# Reading Mutations in a Nanobody Against a LytTR Family Regulator

The target is a LytTR family transcriptional regulator from Lacihabitans, possibly just one domain of it.

Target sequence: MKTTFTSTGLPCLVLNYGKQTLPSPEIQYIEGEGNYSLIQTSANKILTSAFTMRLFSDQLASQSNFFSPRKGLLLNVDYLKSVDCKEGVYYALMKDGKSHVLSRRKGKAFLDYLSDYKLDYLINYR

Starting nanobody, numbered sequentially along the chain: EVQLVESGGGVVQPGGSLRLSCVASRISLSLYTIAWYRQTPGNQRDWLATIRIVGGTVYADSVKGRFTVSRDNAKNTVYLQMNSLRPEDTALYYCRDRWRPYWGQGTLVTVSS

A model of the two together, with the target as the first chain:
Amino acid sequence: MKTTFTSTGLPCLVLNYGKQTLPSPEIQYIEGEGNYSLIQTSANKILTSAFTMRLFSDQLASQSNFFSPRKGLLLNVDYLKSVDCKEGVYYALMKDGKSHVLSRRKGKAFLDYLSDYKLDYLINYR
Amino acid sequence: EVQLVESGGGVVQPGGSLRLSCVASRISLSLYTIAWYRQTPGNQRDWLATIRIVGGTVYADSVKGRFTVSRDNAKNTVYLQMNSLRPEDTALYYCRDRWRPYWGQGTLVTVSS
């Protein structure tokens, strides 16, 4: 997977055999789906990629607004609407209206990360 | 690189109001979380308010109820409405991408009688 940069220096992922670029601010989240990765965009359009979740994580690792709160999921927290708790299990609600379960350990780390960035008001402890 | 320009500062009496503007070139602010900060001489920049891509806002306790942040995507502008201004609000005000550490020149607000 190749990365290019906008005129402002933001990373863009190069997808679809070089036919598509995706600026990192347009990424809502990336989720593993079988042998593919599904990319939810800011416009709620899903792109399918044969690149692995690890490749996406490596390319976006330098950007502090991306976080993996469980295996197979990479969130852009700018699109996080809330974190909700049901029966001791935490879920991230994203802009597209979908909720994603958080793992116990990485989910705990995600809550700490939100607090560090003064986003803990999005967490609903019930 | 993100280029944000602050404006709208000036001299105002206590109890007055000002609206600051944060305008971007080369980027669409609809894709960015923007925060406002202020700085007095010899001190670190203090966070004041944040407006998120998804429309949520959050404020520091020191300005909650007096300051309002808003976004006009058609004008590619984020605003800080400051009401009930006090002498301690005198500072250089900055807007910034929440995640990227680029600082503009700021806009000066002076509150004095």
């Amino acid at each position: 997977m190749k990365t290019t940069f906008t005129s402002t220096g933001l990373p863009c992922l190069v997808l679809n055999y070089g036919k598509q670029t995706l600026p990192s601010p347009e990424i809502q989240y990336i989720e593993g789906e079988g042998n593919y990765s599904l990319i939810q965009t800011s416009a709620n359009k899903i792109l399918t990629s044969a690149f692995t979740m690890r490749l996406f994580s490596d390319q976006l690792a330098s950007q502090s607004n991306f976080f993996s709160p469980r295996k197979g999921l990479l969130l852009n927290v700018d699109y996080l609407k809330s974190v909700d708790c049901k029966e001791g299990v935490y879920y991230a609600l994203m802009k597209d209206g979908k909720s994603h379960v958080l793992s116990r350990r990485k989910g705990k780390a995600f809550l700490d990360y939100l607090s560090d960035y003064k986003l803990d008001y999005l967490i609903n402890y019930r | 690189e993100v280029q944000l320009v602050e404006s709208g500062g000036g001299v105002v009496q206590p109890g007055g109001s000002l609206r600051l503007s944060c305008v971007a070139s080369r980027i669409s602010l609809s894709l960015y979380t923007i925060a406002w900060y202020r700085q007095t001489p010899g001190n670190q920049r203090d966070w004041l308010a944040t407006i998120r891509i998804v429309g949520g806002t959050v404020y520091a306790d020191s300005v909650k109820g007096r300051f309002t942040v808003s976004r006009d995507n058609a004008k590619n502008t984020v605003y800080l409405q400051m009401n009930s201004l006090r002498p301690e609000d005198t500072a250089l005000y900055y807007c910034r991408d929440r995640w990227r550490p680029y600082w503009g020149q700021g806009t000066l607000v002076t509150v004095s009688s």

All structures and binding effects here are model predictions, not experimental findings.

## 1. L31K, Y32F, R100K

The short version for L31K, Y32F and R100K: worse predicted binding than the starting design, which remains our reference. In the binder's CDR1, F32 still packs against target L10 but loses tyrosine's contact with target P25, and K31 grazes less of the target than leucine does. In CDR3, K100 trades packing on target L10 for a hydrogen bond to target Q63. That bond apparently cannot offset the losses.

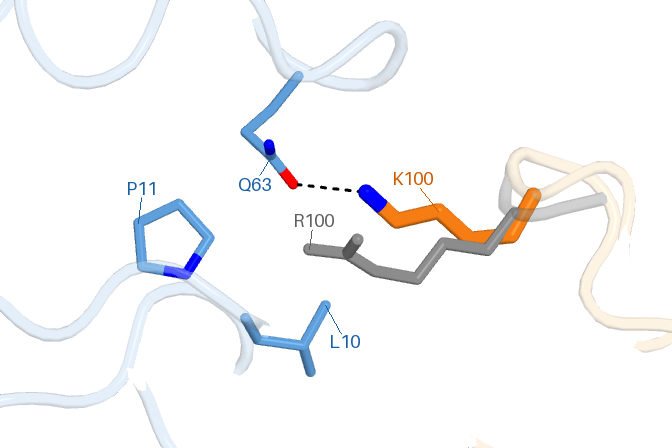
R100K beside target L10, P11 and Q63, with the old side chain gray, the new one orange and target residues blue. Throughout, dashed lines are the polar contacts of just the one model drawn; the text goes by what most predictions agree on, which may be fewer bonds.

## 2. R26P, Y32T, R100K

Modeling suggests that, with R26P, Y32T and R100K, the binder loses affinity, so the reference stands. P26 in CDR1 rests against target T8, as arginine does. The smaller T32 reaches neither target L10 nor P25, and this time K100 finds no steady partner, so its earlier hydrogen bond looks undependable.

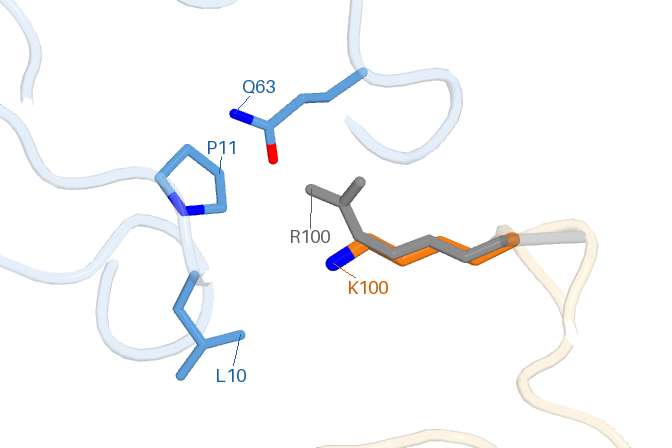
R100K with target L10, P11 and Q63.

## 3. R52N, I53L, V58T

According to the prediction, R52N, I53L and V58T make the binder far worse at holding the target. All three sit in CDR2. The binder's R52 hydrogen bonds to the backbone of target V77 and L80, a job suited to a long side chain tipped with several donors. The shorter N52 makes neither bond, which is the likeliest cause. L53 keeps the packing on target D78 and Y79, and T58 that on target Y121, while binder V54 shifts from target Y79 toward K81.

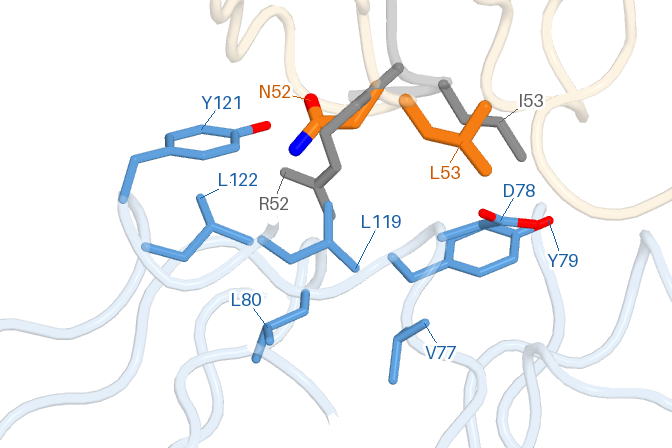
R52N and I53L with target V77 through L80, Y121 and L122.

## 4. T33N, R52Y, W99F

Scoring of T33N, R52Y and W99F places predicted binding far below the reference. The model cannot dock this mutant with confidence, so we reason from what is removed. Binder T33, in CDR1, hydrogen bonds to target D78. So does W99, in CDR3, which also packs against target S64, N65, V77, D78, Y117 and L119. Phenylalanine is smaller and lacks the indole NH, but with R52 also gone, blame cannot be divided.

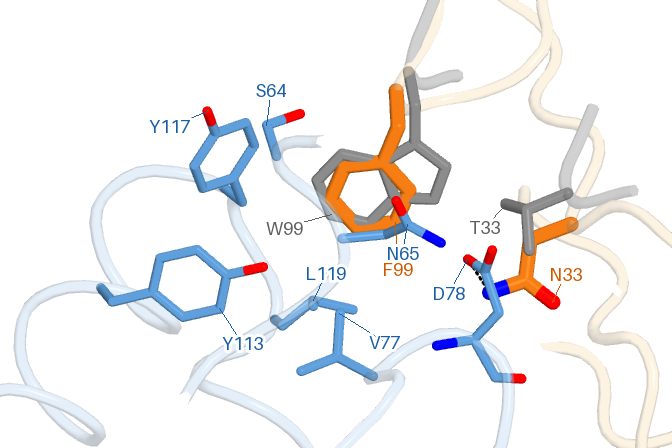
W99F and T33N with target S64, N65, V77, D78, Y117 and L119.

## 5. R26K, L31D, R52A

The sequence containing R26K, L31D and R52A is predicted to bind more loosely than the reference. It also docks differently: D31 now meets target T8, K26 has no steady contact, and A52 lies against target Y79. Alanine's side chain cannot hydrogen bond, so losing the arginine anchor may be what lets the binder shift.

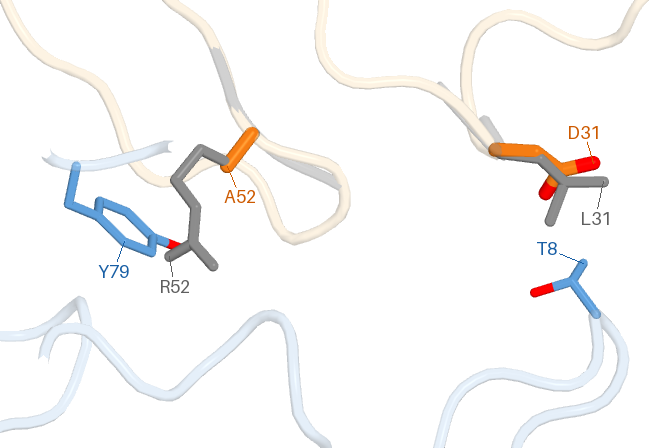
R52A and L31D with target T8 and Y79, the old binder laid onto the new pose.

## 6. R52N, V54Q, R100T

The short version for R52N, V54Q and R100T: binding is expected to be far worse. No reliable arrangement of the complex emerges. Besides removing R52, this mutant puts a polar amide where binder V54, in CDR2, packs against target Y79 and K95. It also shortens the side chain that reaches target L10 from position 100.

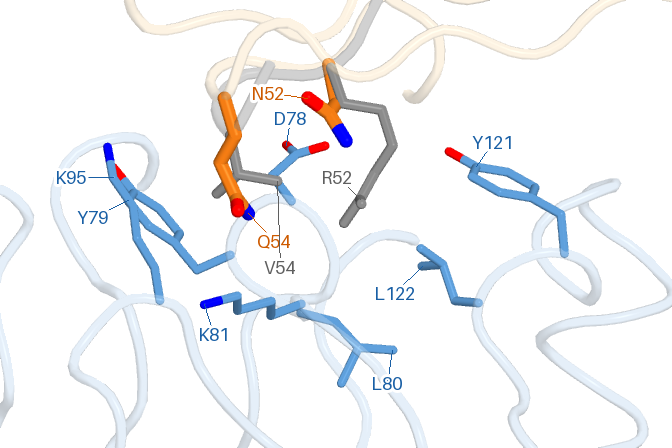
V54Q and R52N with target Y79, L80, K81 and K95.

## 7. I27L, R52Q, V58I

Modeling suggests that, with I27L, R52Q and V58I, the binder loses much of its affinity. Q52 packs against and hydrogen bonds to target Y121 instead of bonding to the backbone of target V77 and L80, which seems a poor exchange. I58 keeps valine's contact with target Y121, while L27 in CDR1 only brushes target T8, where isoleucine packs.

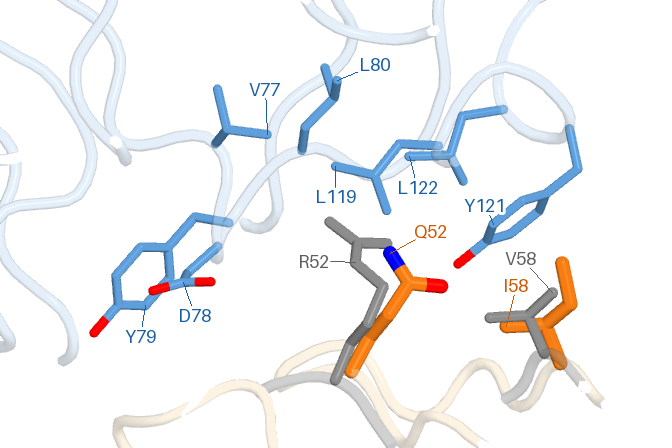
R52Q and V58I with target V77, L80 and Y121.

## 8. R26N, Y32A, R98K

According to the prediction, R26N, Y32A and R98K make the binder better at holding the target, and this mutant becomes the reference. In CDR3, K98 keeps arginine's hydrogen bond to the backbone of target Y117 and adds packing against target L119, plausibly through its flexible hydrocarbon stem.

That may be the gain, though no mutant isolates it. The CDR1 contacts offer no explanation: N26 only skims target S7 and T8, and A32 gives up target L10 and P25. Losing tyrosine's contacts is thus tolerable, which cautions against blaming position 32 alone for mutants 1 and 2.

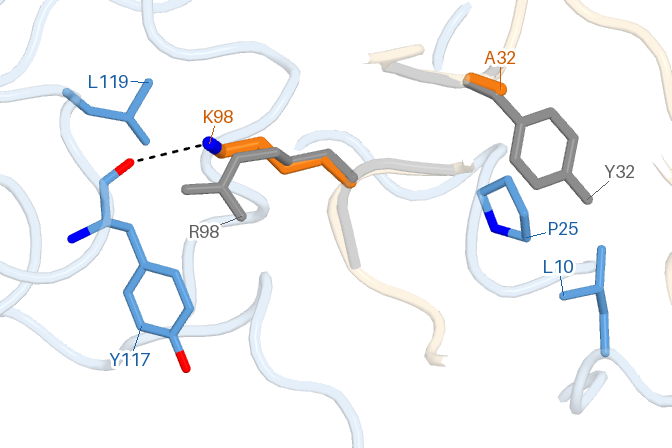
R98K and Y32A with target L10, P25, Y117 and L119.

## 9. R52Y, V58T, R100K

Scoring of R52Y, V58T and R100K puts predicted binding far below the new reference, and the binder's placement is uncertain. Tyrosine is large, but its rigid ring and single hydroxyl are unlikely to reproduce arginine's bonds to the target backbone. T58 also brings a polar group to the contact with target Y121.

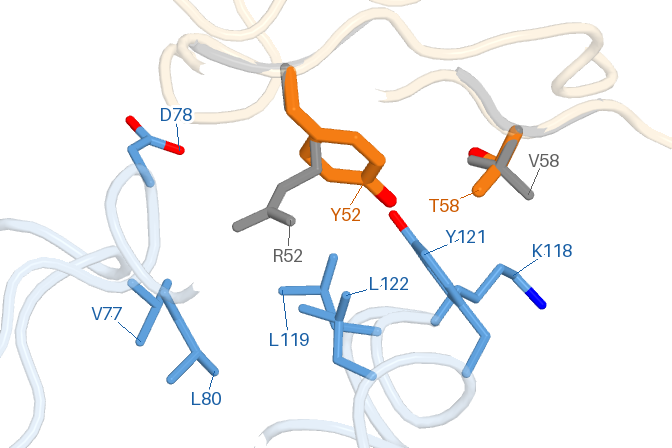
R52Y and V58T with target V77, L80 and Y121, the mutant laid onto the earlier design's pose.

## 10. T33H, W99L, R100H

The sequence containing T33H, W99L and R100H is expected to bind far more loosely. Although R52 is intact, the model settles on no convincing complex. Both binder residues that hydrogen bond to target D78 are replaced, and leucine offers neither a donor nor tryptophan's broad face. R52 alone appears insufficient.

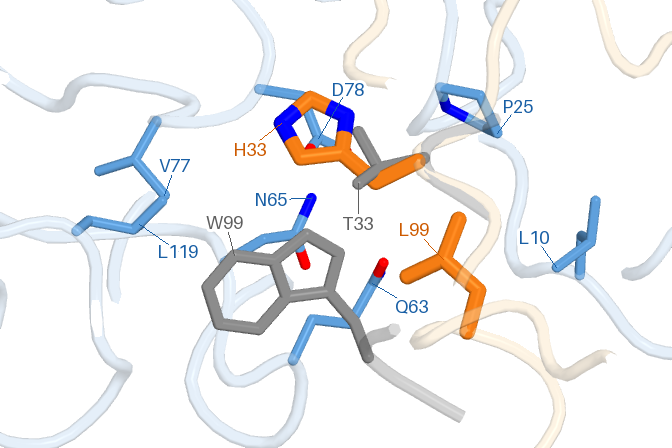
W99L and T33H with target N65, V77, D78 and L119, the mutant laid onto the earlier design's pose.

## 11. L31Y, R52K, V54K

The short version for L31Y, R52K and V54K: binding is predicted to be much weaker. There is no trustworthy pose to inspect. Lysine preserves the charge at position 52 but not the branched guanidinium, hinting that geometry matters. However, K54 could also repel target K95, and Y31 adds bulk near target P25.

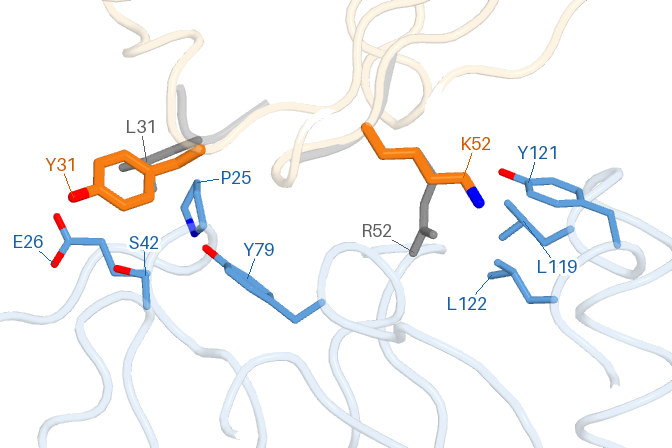
L31Y and R52K with target P25, E26, Y79 and Y121, the mutant laid onto the earlier design's pose.

## 12. T33K, I53M, W99L

Modeling suggests that T33K, I53M and W99L cost the binder much of its affinity. Docking is again unresolved. One might expect K33 to pair with acidic target D78, but it does not rescue this mutant. Lysine may be too long for threonine's place, or losing W99 may outweigh any benefit.

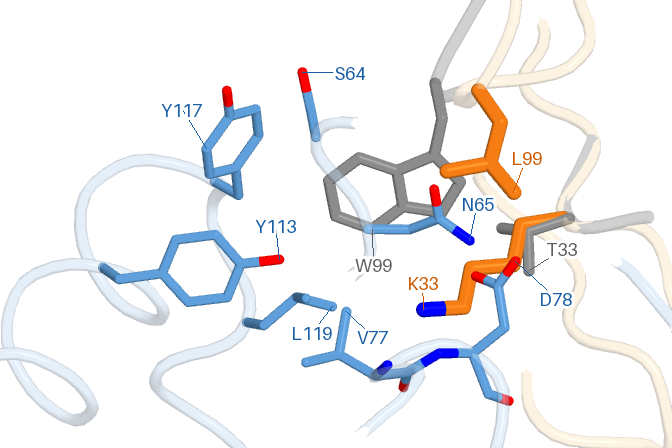
W99L and T33K with target N65, V77, D78 and Y117, the mutant laid onto the earlier design's pose.

## 13. N26R, R52Q, R100T

According to the prediction, N26R, R52Q and R100T leave the binder far worse at holding the target. As in mutant 7, Q52 bonds to target Y121 in place of the backbone sites. T100 loses target L10, and the restored R26 merely grazes target S7. Seeing the same exchange with different companion mutations strengthens the case against glutamine.

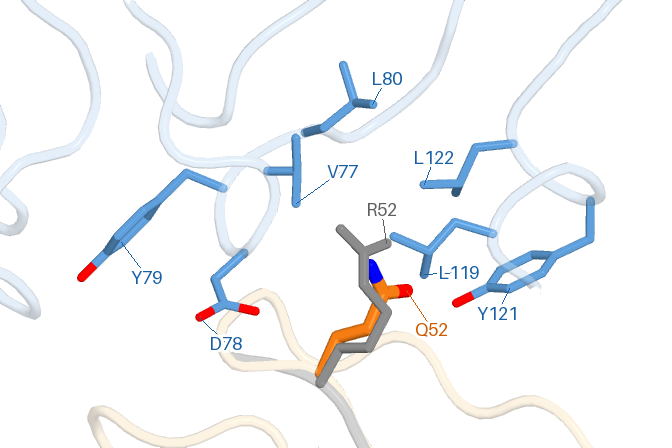
R52Q with target V77, L80 and Y121.

## 14. N26K, I53Q, W99H

Scoring of N26K, I53Q and W99H places expected binding far below the reference, with no dependable pose. Histidine offers a ring NH, as tryptophan does, but much less surface to pack with. Q53 also puts a polar group where isoleucine lies against target D78 and Y79. Here T33 and R52 both remain, and together they seem not to suffice.

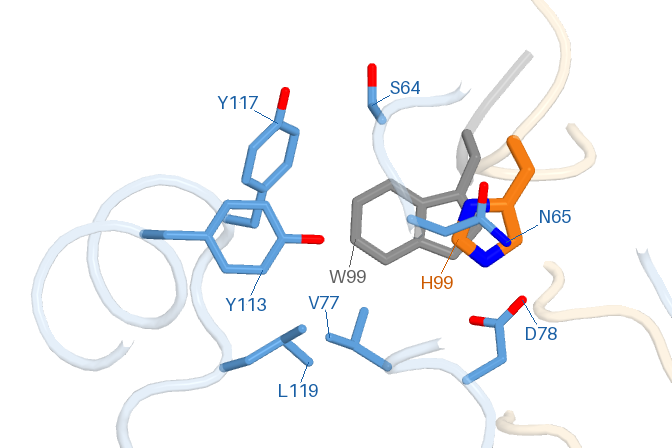
W99H with target S64, N65, V77, D78 and Y117, the mutant laid onto the earlier design's pose.

## 15. I27Y, R52Y, I53L

The sequence containing I27Y, R52Y and I53L is predicted to bind far more loosely. Like the earlier Y52 mutants, it cannot be placed with confidence. L53 preserves its packing in mutant 3, so suspicion falls on losing R52, perhaps compounded by the bulky Y27 near target T8.

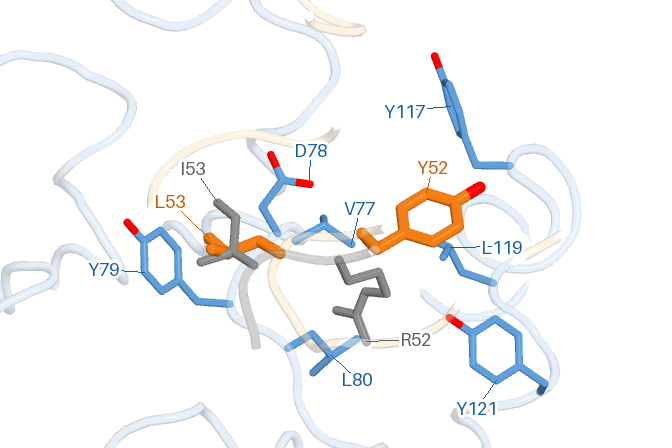
R52Y and I53L with target V77 through L80 and Y121.

## 16. I27L, R52Q, K98R

The short version for I27L, R52Q and K98R: far worse predicted binding. The model gives no clear binding mode. Position 98 returns to the starting arginine and I27L is chemically mild, so removing R52's backbone bonds is again the simplest explanation.

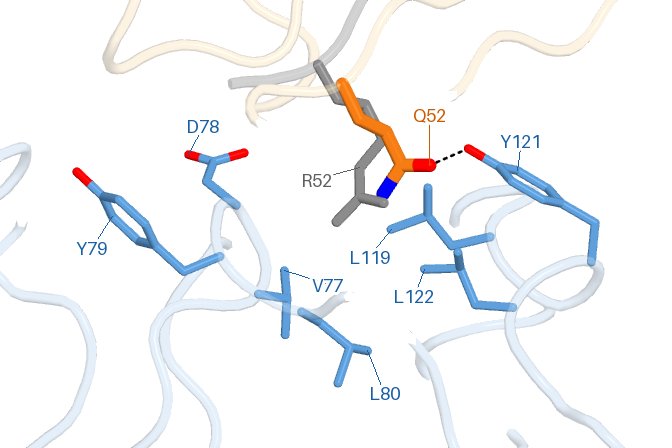
R52Q with target V77, L80, Y121 and L122.

## 17. G56R, V58I, K98L

Modeling suggests that, with G56R, V58I and K98L, the binder gains affinity, and this mutant becomes the reference. L98 gives up the hydrogen bond to target Y117 and packs against both Y117 and L119, an aromatic and aliphatic pair well suited to leucine. In CDR2, I58 stays against target Y121, which R56 now lightly touches.

Elsewhere, binder W99 gains target Y113 and the backbone of binder N26 bonds to target T8, while binder V2 and R100 lose target T8 and L10, respectively. Better hydrophobic packing is a reasonable inference, but the mutations share the credit.

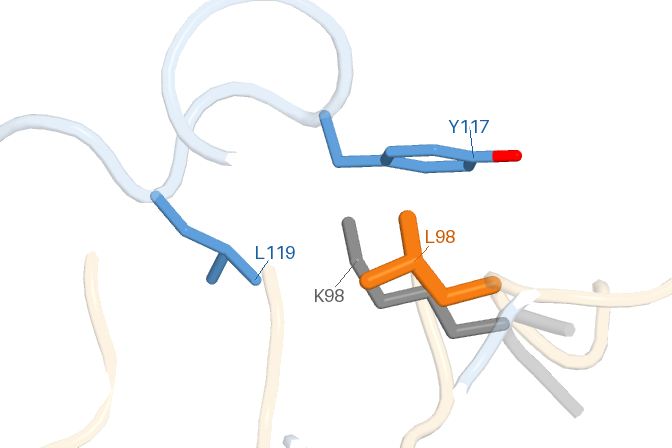
K98L with target Y117 and L119.

## 18. S28I, R52N, I53L

According to the prediction, S28I, R52N and I53L make the binder far worse at holding the target, so the reference stays. N52 bonds to the backbone of target L80 but not V77. L53 keeps its packing and adds a backbone-to-backbone bond with target D78. Position 28 in CDR1 has no steady contact before or after, and binder N26 loses its bond to target T8. Even a partial imitation of R52 seems inadequate.

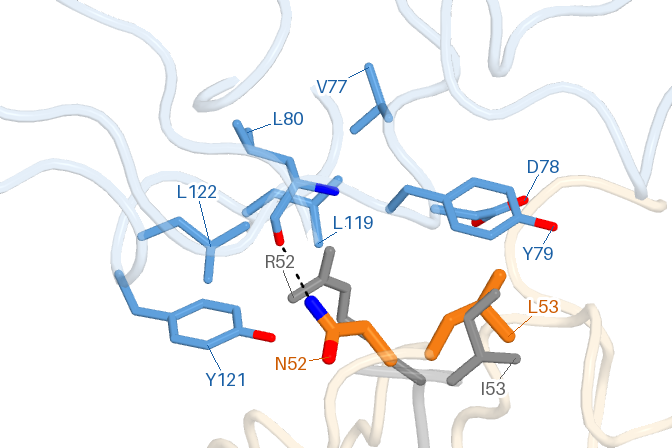
R52N and I53L with target V77, D78, Y79 and L80.

## What the target wants from a binder

The best design is mutant 17, which differs from the start by R26N, Y32A, G56R, V58I and R98L. It is predicted to bind far better than the start, with a moderately confident interface.

Final sequence: EVQLVESGGGVVQPGGSLRLSCVASNISLSLATIAWYRQTPGNQRDWLATIRIVGRTIYADSVKGRFTVSRDNAKNTVYLQMNSLRPEDTALYYCRDLWRPYWGQGTLVTVSS

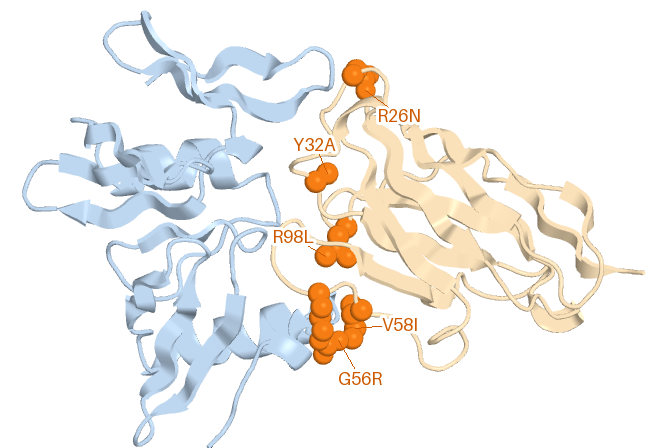
The final complex, with the target pale blue, the binder pale orange and side chains that differ from the start as orange spheres.

The predictions favor a binder anchored on the target loop from V77 to L80. They favor arginine at binder position 52 for bonding to that backbone, tryptophan at 99 for broad packing and a bond to target D78, and threonine at 33 as another partner for D78. Every mutant replacing R52 or W99 is predicted to bind worse, though always with other mutations present, and T33 is only ever changed alongside W99.

Around these anchors, the predictions favor nonpolar side chains: I53 and V54 against target Y79, I58 against target Y121, L98 against target Y117 and L119, and I27 and L31 near target T8 and P25. The binder's framework W47 adds packing on target K118. Positions 26 and 32 tolerate smaller residues.

The changes to avoid, on these predictions, are shrinking W99, replacing R52 even with similarly charged lysine, and trading the anchoring hydrogen bonds for new ones elsewhere.